Designing a minibinder for a Methanocella ADP-ribose pyrophosphatase

This site on ADP-ribose pyrophosphatase from Methanocella mixes oily side chains with charged groups and exposed backbone. A binder has to cover the oily surface without leaving the polar atoms short of partners. The structures and binding outcomes here are computational estimates, and none has been measured.

The target sequence, possibly one domain of the enzyme: MVERFIVACYGIVLKDHCLLMVRQGKGHWAGKWILPGGKLESGETLEACVEREIFEETCCRAKAVRQLATISSYSPESLFEKQVVLVFYLCEYLEGEPVRGDGVRAAAWIGEDQFTRLAINETVPQQVFNAVSSACLDTSRFPAVFFNFAGPRGEPLQVK

The starting binder, 64 residues long: MSKFSFGKSIEKAMNVRMRRMFKRLTKEQGLSPEEAIERVALEFLGNANEESLKALKEFLKEEF

This is the structural model for those sequences.
């Protein structure tokens, strides 16, 4: 039986002390607040994928600037139906106001206080929280690692 | 390059989530504090090197 692999790209877009977020409509994270993003399609770069998904889900335009983290699961019991590689990008906001797009229940700028509530209440999934944390925290106090390879294959890889 | 203003908010949420995970691992799953801290480090920091474990032990010292 052939296993199917998914690459999904997500964007961290900041504007005026707010984070662009979407509320997932269906799937494992249904009802949770996550980053805009989605599955890589044939023939596109990772950057093009995240930029396209941001526009499709929120009607905002953003440019991928730097890859922050890549996470994969070695467990057959991964949180997704299929094995998934998640790629997170820091993005530069260009224009637009969030309007709910395809596949999401909401799109909005989330301020600091609201994000804190969502994160504490675990309405933001751990992988999303880690990606936002790696973009925002002083890494001298909380070192960040962009791969989470917890298992027999080796140590997590560091992003340069 | 944008400045990020979420640092204080992230630290607060991380404190709550890390302590909650640590308590679950030790009190509900029976892991030793040392095993639990290693799991928390892997989950939140992506590594369990000596420096990260030392920092987390200090951060979570009230749970010991």
């Amino acid at each position: 039986m052939v296993e199917r692999f998914i690459v999904a790209c997500y964007g961290i877009v900041l504007k005026d002390h707010c984070l662009l977020m979407v509320r997932q409509g269906k799937g494992h994270w249904a009802g949770k607040w996550i980053l805009p993003g989605g599955k890589l399609e044939s023939g596109e770069t990772l950057e093009a994928c995240v930029e396209r998904e941001i526009f499709e889900e929120t009607c905002c335009r953003a440019k991928a600037v730097r890859q922050l983290a890549t996470i994969s699961s070695y467990s057959p019991e991964s949180l997704f139906e299929k094995q998934v590689v998640l790629v997170f990008y820091l993005c530069e906001y260009l224009e637009g106001e969030p309007v709910r797009g395809d596949g999401v229940r909401a799109a909005a700028w989330i301020g600091e206080d609201q994000f804190t509530r969502l994160a504490i209440n675990e309405t933001v999934p751990q992988q999303v929280f880690n990606a936002v944390s790696s973009a925002c925290l002083d890494t001298s106090r909380f070192p960040a690692v962009f791969f989470n390879f917890a298992g027999p294959r080796g140590e997590p890889l560091q992003v340069k | 390059m944008s400045k990020f203003s979420f640092g204080k908010s992230i630290e607060k949420a991380m404190n709550v989530r890390m302590r909650r995970m640590f308590k679950r691992l030790t009190k509900e799953q029976g892991l030793s504090p040392e095993e639990a801290i290693e799991r928390v480090a892997l989950e939140f920091l992506g590594n369990a090197n000596e420096e990260s474990l030392k920092a987390l032990k200090e951060f979570l010292k009230e749970e010991f």

Each step makes one or more swaps in the parent sequence, meaning the best binder so far. Residues belong to the binder unless identified as the target's.

Step 1. What does L45K, in helix 2, do to the starting design? Prediction: it scores level with the parent sequence, which is kept. L45 only grazes target P143, A144 and V145, and in a shifted pose lysine grazes just V145. There is apparently little packing to lose.

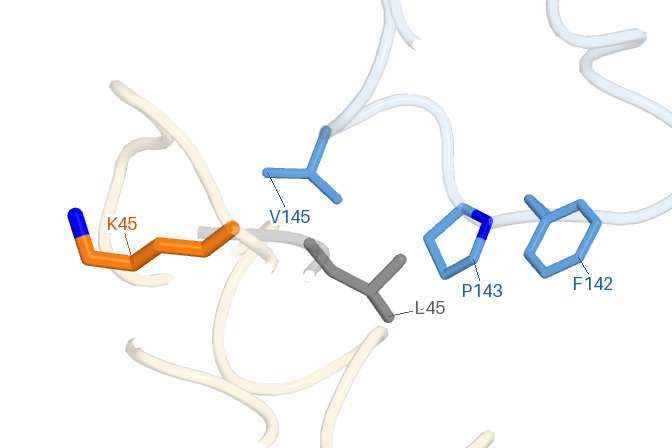
L45K near target F142, P143 and V145, with the old side chain gray, the new one orange and target residues blue. Dashes in these pictures mark polar contacts in a single prediction; the text counts only contacts that most of the models share.

Step 2. How do I10W, K12E and R17T fare together in helix 1? Prediction: the score is essentially unchanged, and the swaps are dropped. In a different pose, W10 still packs against target F115, F129 and S133, trading L137 for T116, while E12 retains only target I120. T17 touches target Q126 and F129 but lacks arginine's hydrogen bonds. Gains and losses may cancel.

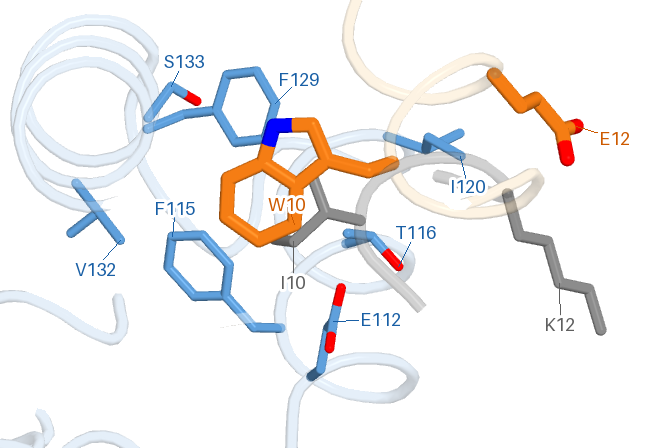
I10W and K12E beside target F115, T116, I120 and F129.

Step 3. What follows from I10A and V16T in helix 1, with F44Y in helix 2? Prediction: this variant scores below the parent sequence and cannot be placed reliably on the target. In the parent, I10 lies among target F115, F129, S133 and L137, V16 meets target I120, and F44 meets target Q126 and F129. Alanine may underfill its space, and both new hydroxyls add polarity, but their effects cannot be separated.

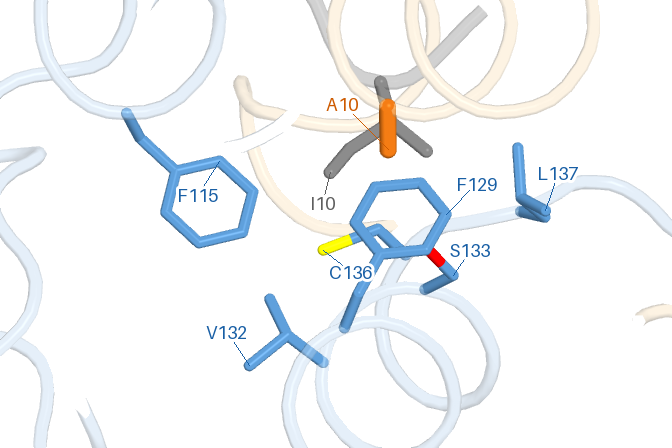
I10A amid target F115, F129, S133 and L137.

Step 4. Suppose helix 1 takes F6P and A13Y, and a loop takes N47R? Prediction: the design scores far below the parent sequence, with no trustworthy pose. F6 normally fills a pocket that includes target L19, F115 and C136. Proline removes that aromatic ring and can disrupt a helix, while tyrosine may be too large where A13 faces target F129. N47 has little contact to lose.

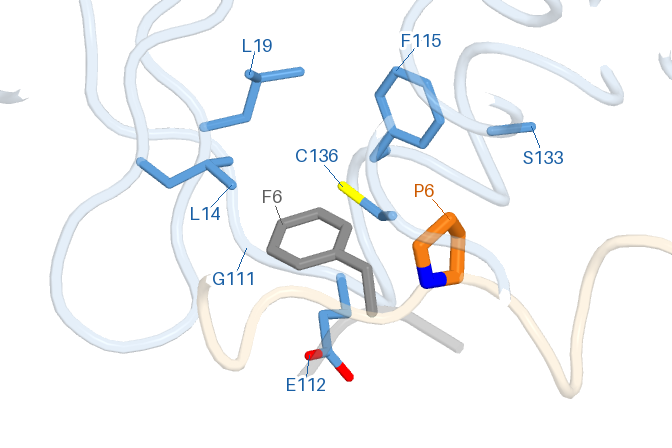
F6P by target L19, E112, F115 and C136.

Step 5. What about F6W alone? Prediction: it scores above the parent sequence and replaces it. Tryptophan keeps the packing against target C18, L19, E112, F115 and C136, exchanges L14 for G111, and hydrogen-bonds to the backbone of target H17. As the pose shifts, S9 moves its hydrogen bond from target T116 to E112. A larger ring with an NH donor plausibly suits an oily pocket edged by backbone.

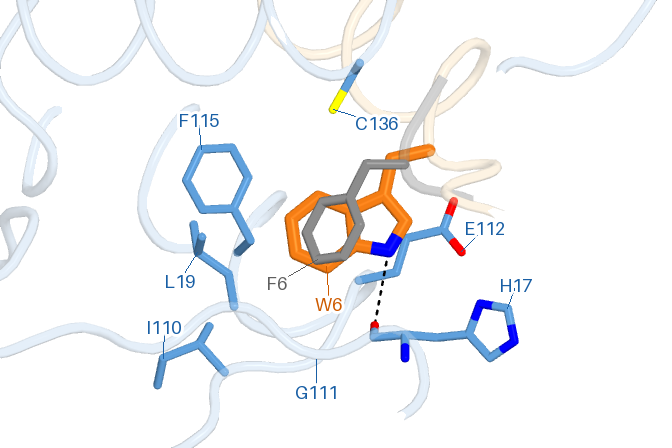
F6W among target H17, L19, E112, F115 and C136.

Step 6. How does W6Y compare at the same position? Prediction: tyrosine scores below tryptophan, so W6 stays. Y6 retains much of the packing but leaves target C18 and H17, hydrogen-bonding instead to target E112 and the backbone of I110. The pose moves, and S2 loses a backbone bond to target V159. Ring shape and size may matter more than simply having a donor.

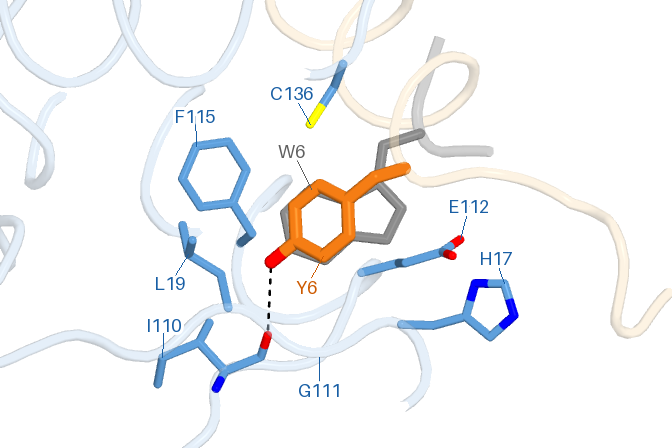
W6Y among target H17, L19, I110, E112 and F115.

Step 7. What happens with S2P and K3L in the N-terminal loop, plus L45F? Prediction: the trio scores above the parent sequence and is carried forward. P2 gives up serine's backbone bond to target V159 and rests on target C136. Position 3 leaves target H17 and Q158 for L68, L90 and A135, pairing its backbone with A135. F45 reaches target F142, where leucine only skimmed nearby residues. All three add nonpolar contact, a likely benefit that cannot be assigned to one swap.

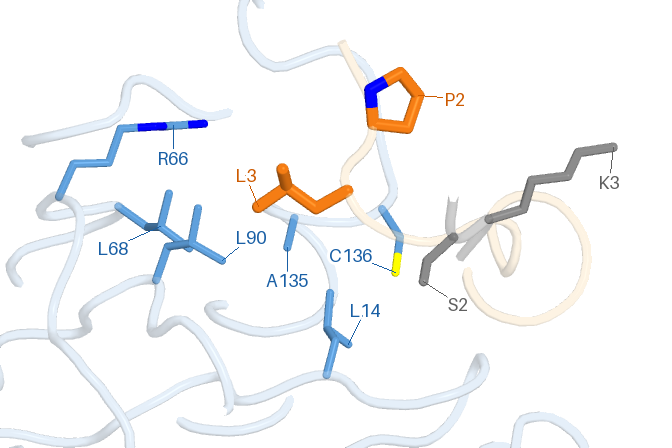
K3L and S2P near target L68, L90, A135 and C136, with the old binder laid onto the new pose.

Step 8. Where do I10S, R39A and F44R leave the design? Prediction: it scores far below the parent sequence, which stands, and no dependable pose emerges. Serine puts a small polar group where I10 covers target F115, F129, C136 and L137. F44R adds charge beside target Q126, while R39 has no stable contact to lose. As in step 3, positions 10 and 44 change together, so either could be responsible.

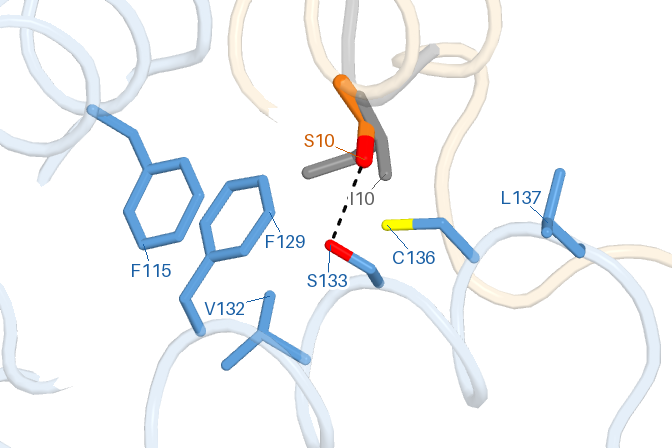
I10S facing target F115, F129, C136 and L137.

Step 9. What is the effect of E11K and A13E in helix 1, with G46Y in a loop? Prediction: these swaps score far below the parent sequence and are discarded. K11 packs against target L137, and Y46 finds new contacts, including target A69, I71 and F88. However, E13 presses a charge against oily target I120 and F129, and the shifted pose separates I10 from target L137. Burying that charge, or losing glycine's flexibility, may outweigh the added packing.

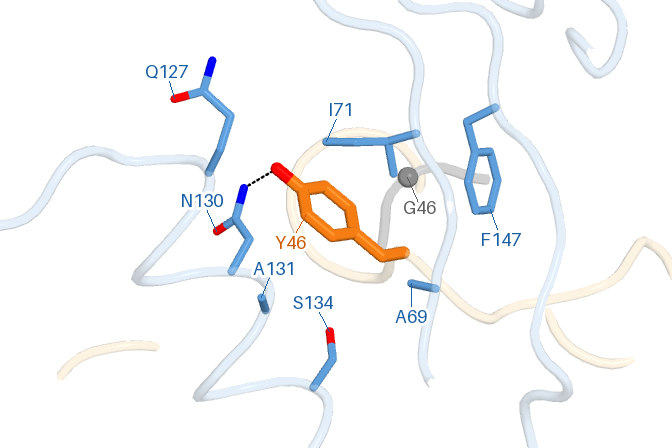
G46Y near target A69, I71, N130 and A131, with the old binder laid onto the new pose.

Step 10. How does helix 1 respond to W6Q, E11M and R17L? Prediction: the result scores far below the parent sequence. Q6 makes no lasting contact in tryptophan's pocket. L17 still meets target F129 but cannot reproduce arginine's hydrogen bonds to target Q126 and the backbones of A119 and V124. M11 gains packing on target L137, which seems small compensation as the pose shifts.

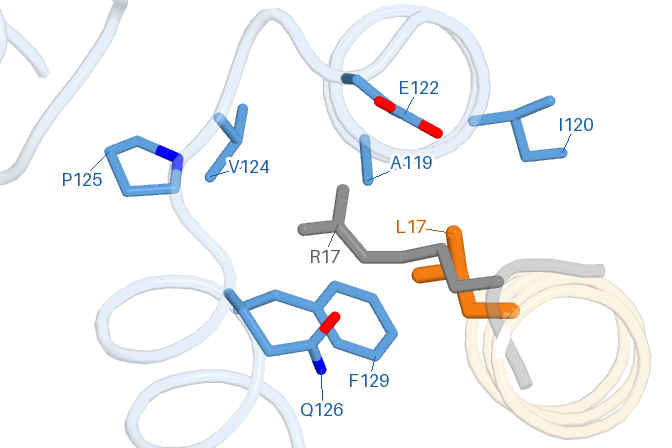
R17L beside target A119, V124, Q126 and F129.

Step 11. What if arginines are redistributed through K12R, R17A and E43R? Prediction: this too scores far below the parent sequence. R12 merely brushes the target, and R43 adds a hydrogen bond to target Q126, but A17 loses all of arginine's contacts. L3 also leaves target L68, L90 and A135. Losing R17 is a plausible cost, although step 2 tolerates its replacement in another pose.

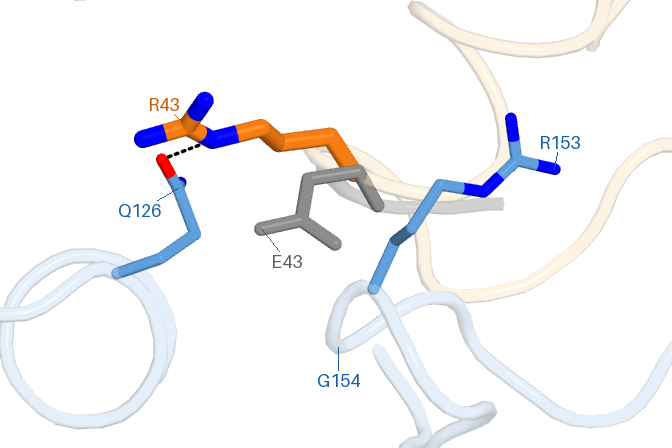
E43R near target Q126, R153 and G154.

Step 12. What comes of P2M, L42S and F45W? Prediction: the variant scores on a par with the parent sequence and is not kept. Position 2 moves from target C136 to H17, and neither residue at 42 holds a stable contact. W45 leaves target F142 and only skims V145, F147 and N148. These peripheral contacts appear adaptable.

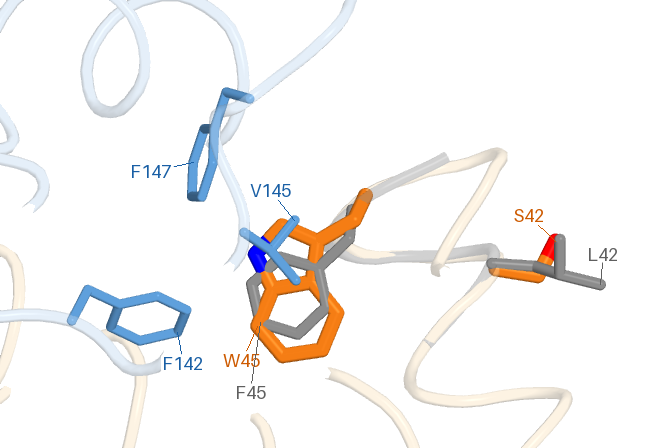
F45W and L42S near target F142, V145 and F147, with the old binder laid onto the new pose.

Step 13. What does M1Q do by itself? Prediction: the score holds steady, and the parent sequence remains. Neither methionine nor glutamine makes a persistent contact from this terminal position, which probably explains the indifference.

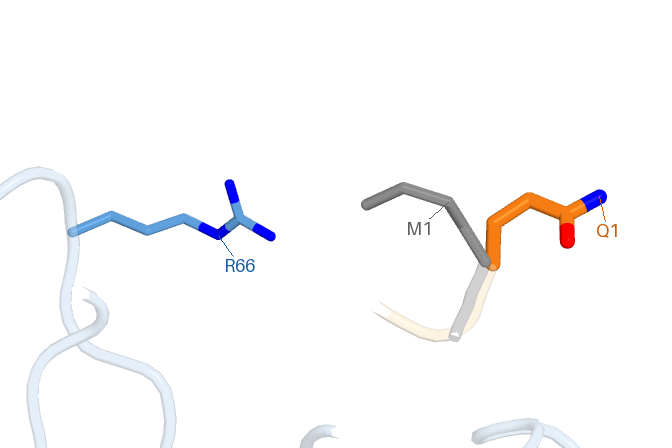
M1Q shown with target R66.

Step 14. How do F4W, W6D and F44N play out? Prediction: together they score below the parent sequence. The pose shifts, and W4 leaves phenylalanine's spot by target L14 and A135 to take over the pocket that W6 held, hydrogen-bonding to target H17's backbone. D6 sits close to target E112, where like charges should repel, and N44 hydrogen-bonds to target Q126. Refilling the pocket may soften the loss.

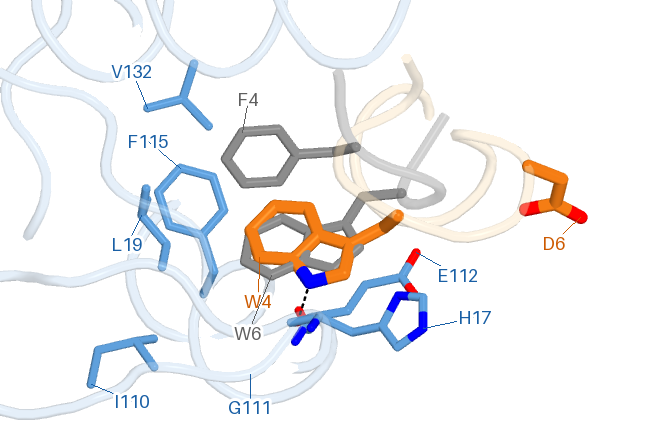
F4W and W6D around target H17, L19, E112 and F115.

Step 15. What results from R17K, L42R and F44L? Prediction: the combination scores below the parent sequence. K17 keeps hydrogen bonds to target A119 and Q126 but misses V124, perhaps because its single amine spans less than arginine's forked tip. R42 finds no partner. L44 picks up a backbone bond to target N130, while the shifted pose costs E43 its contacts with target Q126 and N130.

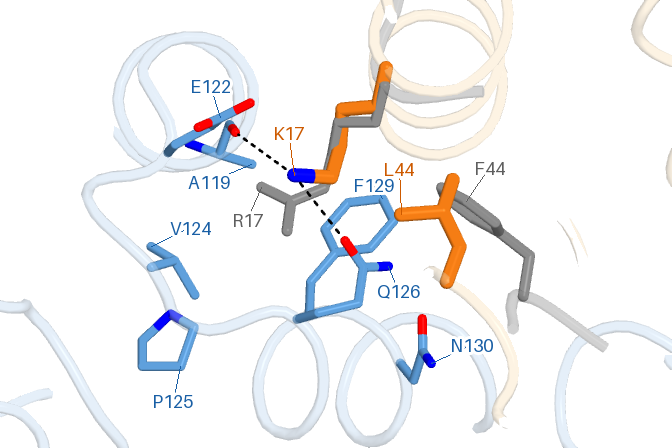
R17K and F44L near target A119, V124, Q126 and N130.

Step 16. What about F4Y, S9F and M14R, all in helix 1? Prediction: they score far below the parent sequence. Y4 loses phenylalanine's contacts with target L14, A135 and C136, and F9 cannot make serine's hydrogen bond to target E112. R14 brings charge to the oily target residues F129, L137 and F142. Each change could contribute.

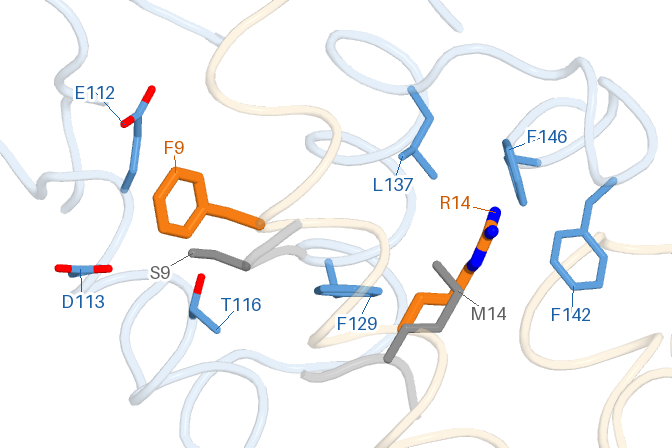
M14R and S9F with target E112, F129, L137 and F142.

Step 17. What happens when M1Q is combined with F4S and Q29E? Prediction: the design scores above the parent sequence, and all three swaps are kept. Q1 now packs against target C136 and L137 and hydrogen-bonds to L137's backbone. S4 gives up most of phenylalanine's contact, but P2 settles onto target L90 and A135, and L3 moves to target L14. Position 29 has no stable contact before or after. Since M1Q alone is neutral, the smaller S4 may be letting the terminus repack, though Q29E is not tested separately.

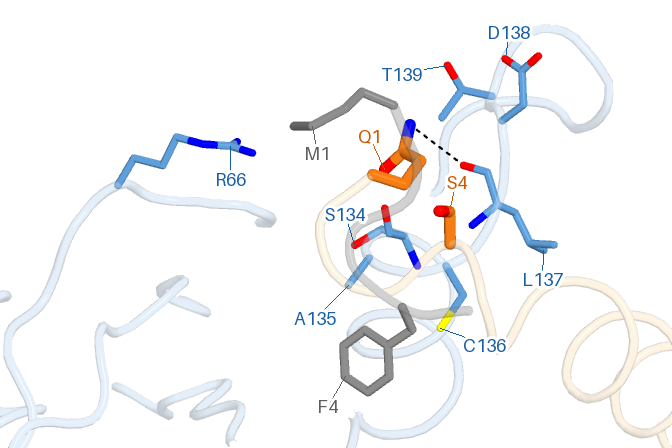
M1Q and F4S beside target A135, C136 and L137.

The best design overall carries M1Q, S2P, K3L, F4S, F6W, Q29E and L45F. It scores far above the start and has a confidently predicted interface.

Its sequence: QPLSSWGKSIEKAMNVRMRRMFKRLTKEEGLSPEEAIERVALEFFGNANEESLKALKEFLKEEF

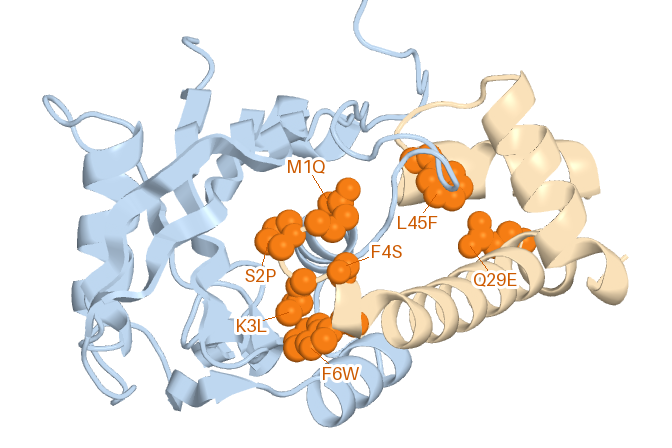
The final complex, with the target pale blue, the binder pale orange and side chains that differ from the start as orange spheres.

The predictions favor a binder anchored by helix 1. Position 6 has the clearest evidence: tryptophan outperforms both phenylalanine and tyrosine in the pocket formed by target L19, G111, E112, F115 and C136. Mostly from combined swaps, they also favor a substantial hydrophobic residue at 10, a small uncharged one at 13 and methionine at 14, all around target F129.

Polar contacts border this core. S9 hydrogen-bonds to target E112, and R17 to target A119, V124 and Q126. E11 and R20 form salt bridges with target R141 and E122, respectively. At the edges, the models favor Q1, P2 and L3 along target A135 to L137 with a small residue at 4, plus F44 against target Q126. F45 meets target F142, though this position looks tolerant.

They suggest avoiding proline, glutamine or aspartate at 6, small residues at 10, charge at 13 or 14, and casual removal of R17's hydrogen bonds. Extra contacts alone do not ensure better predicted binding.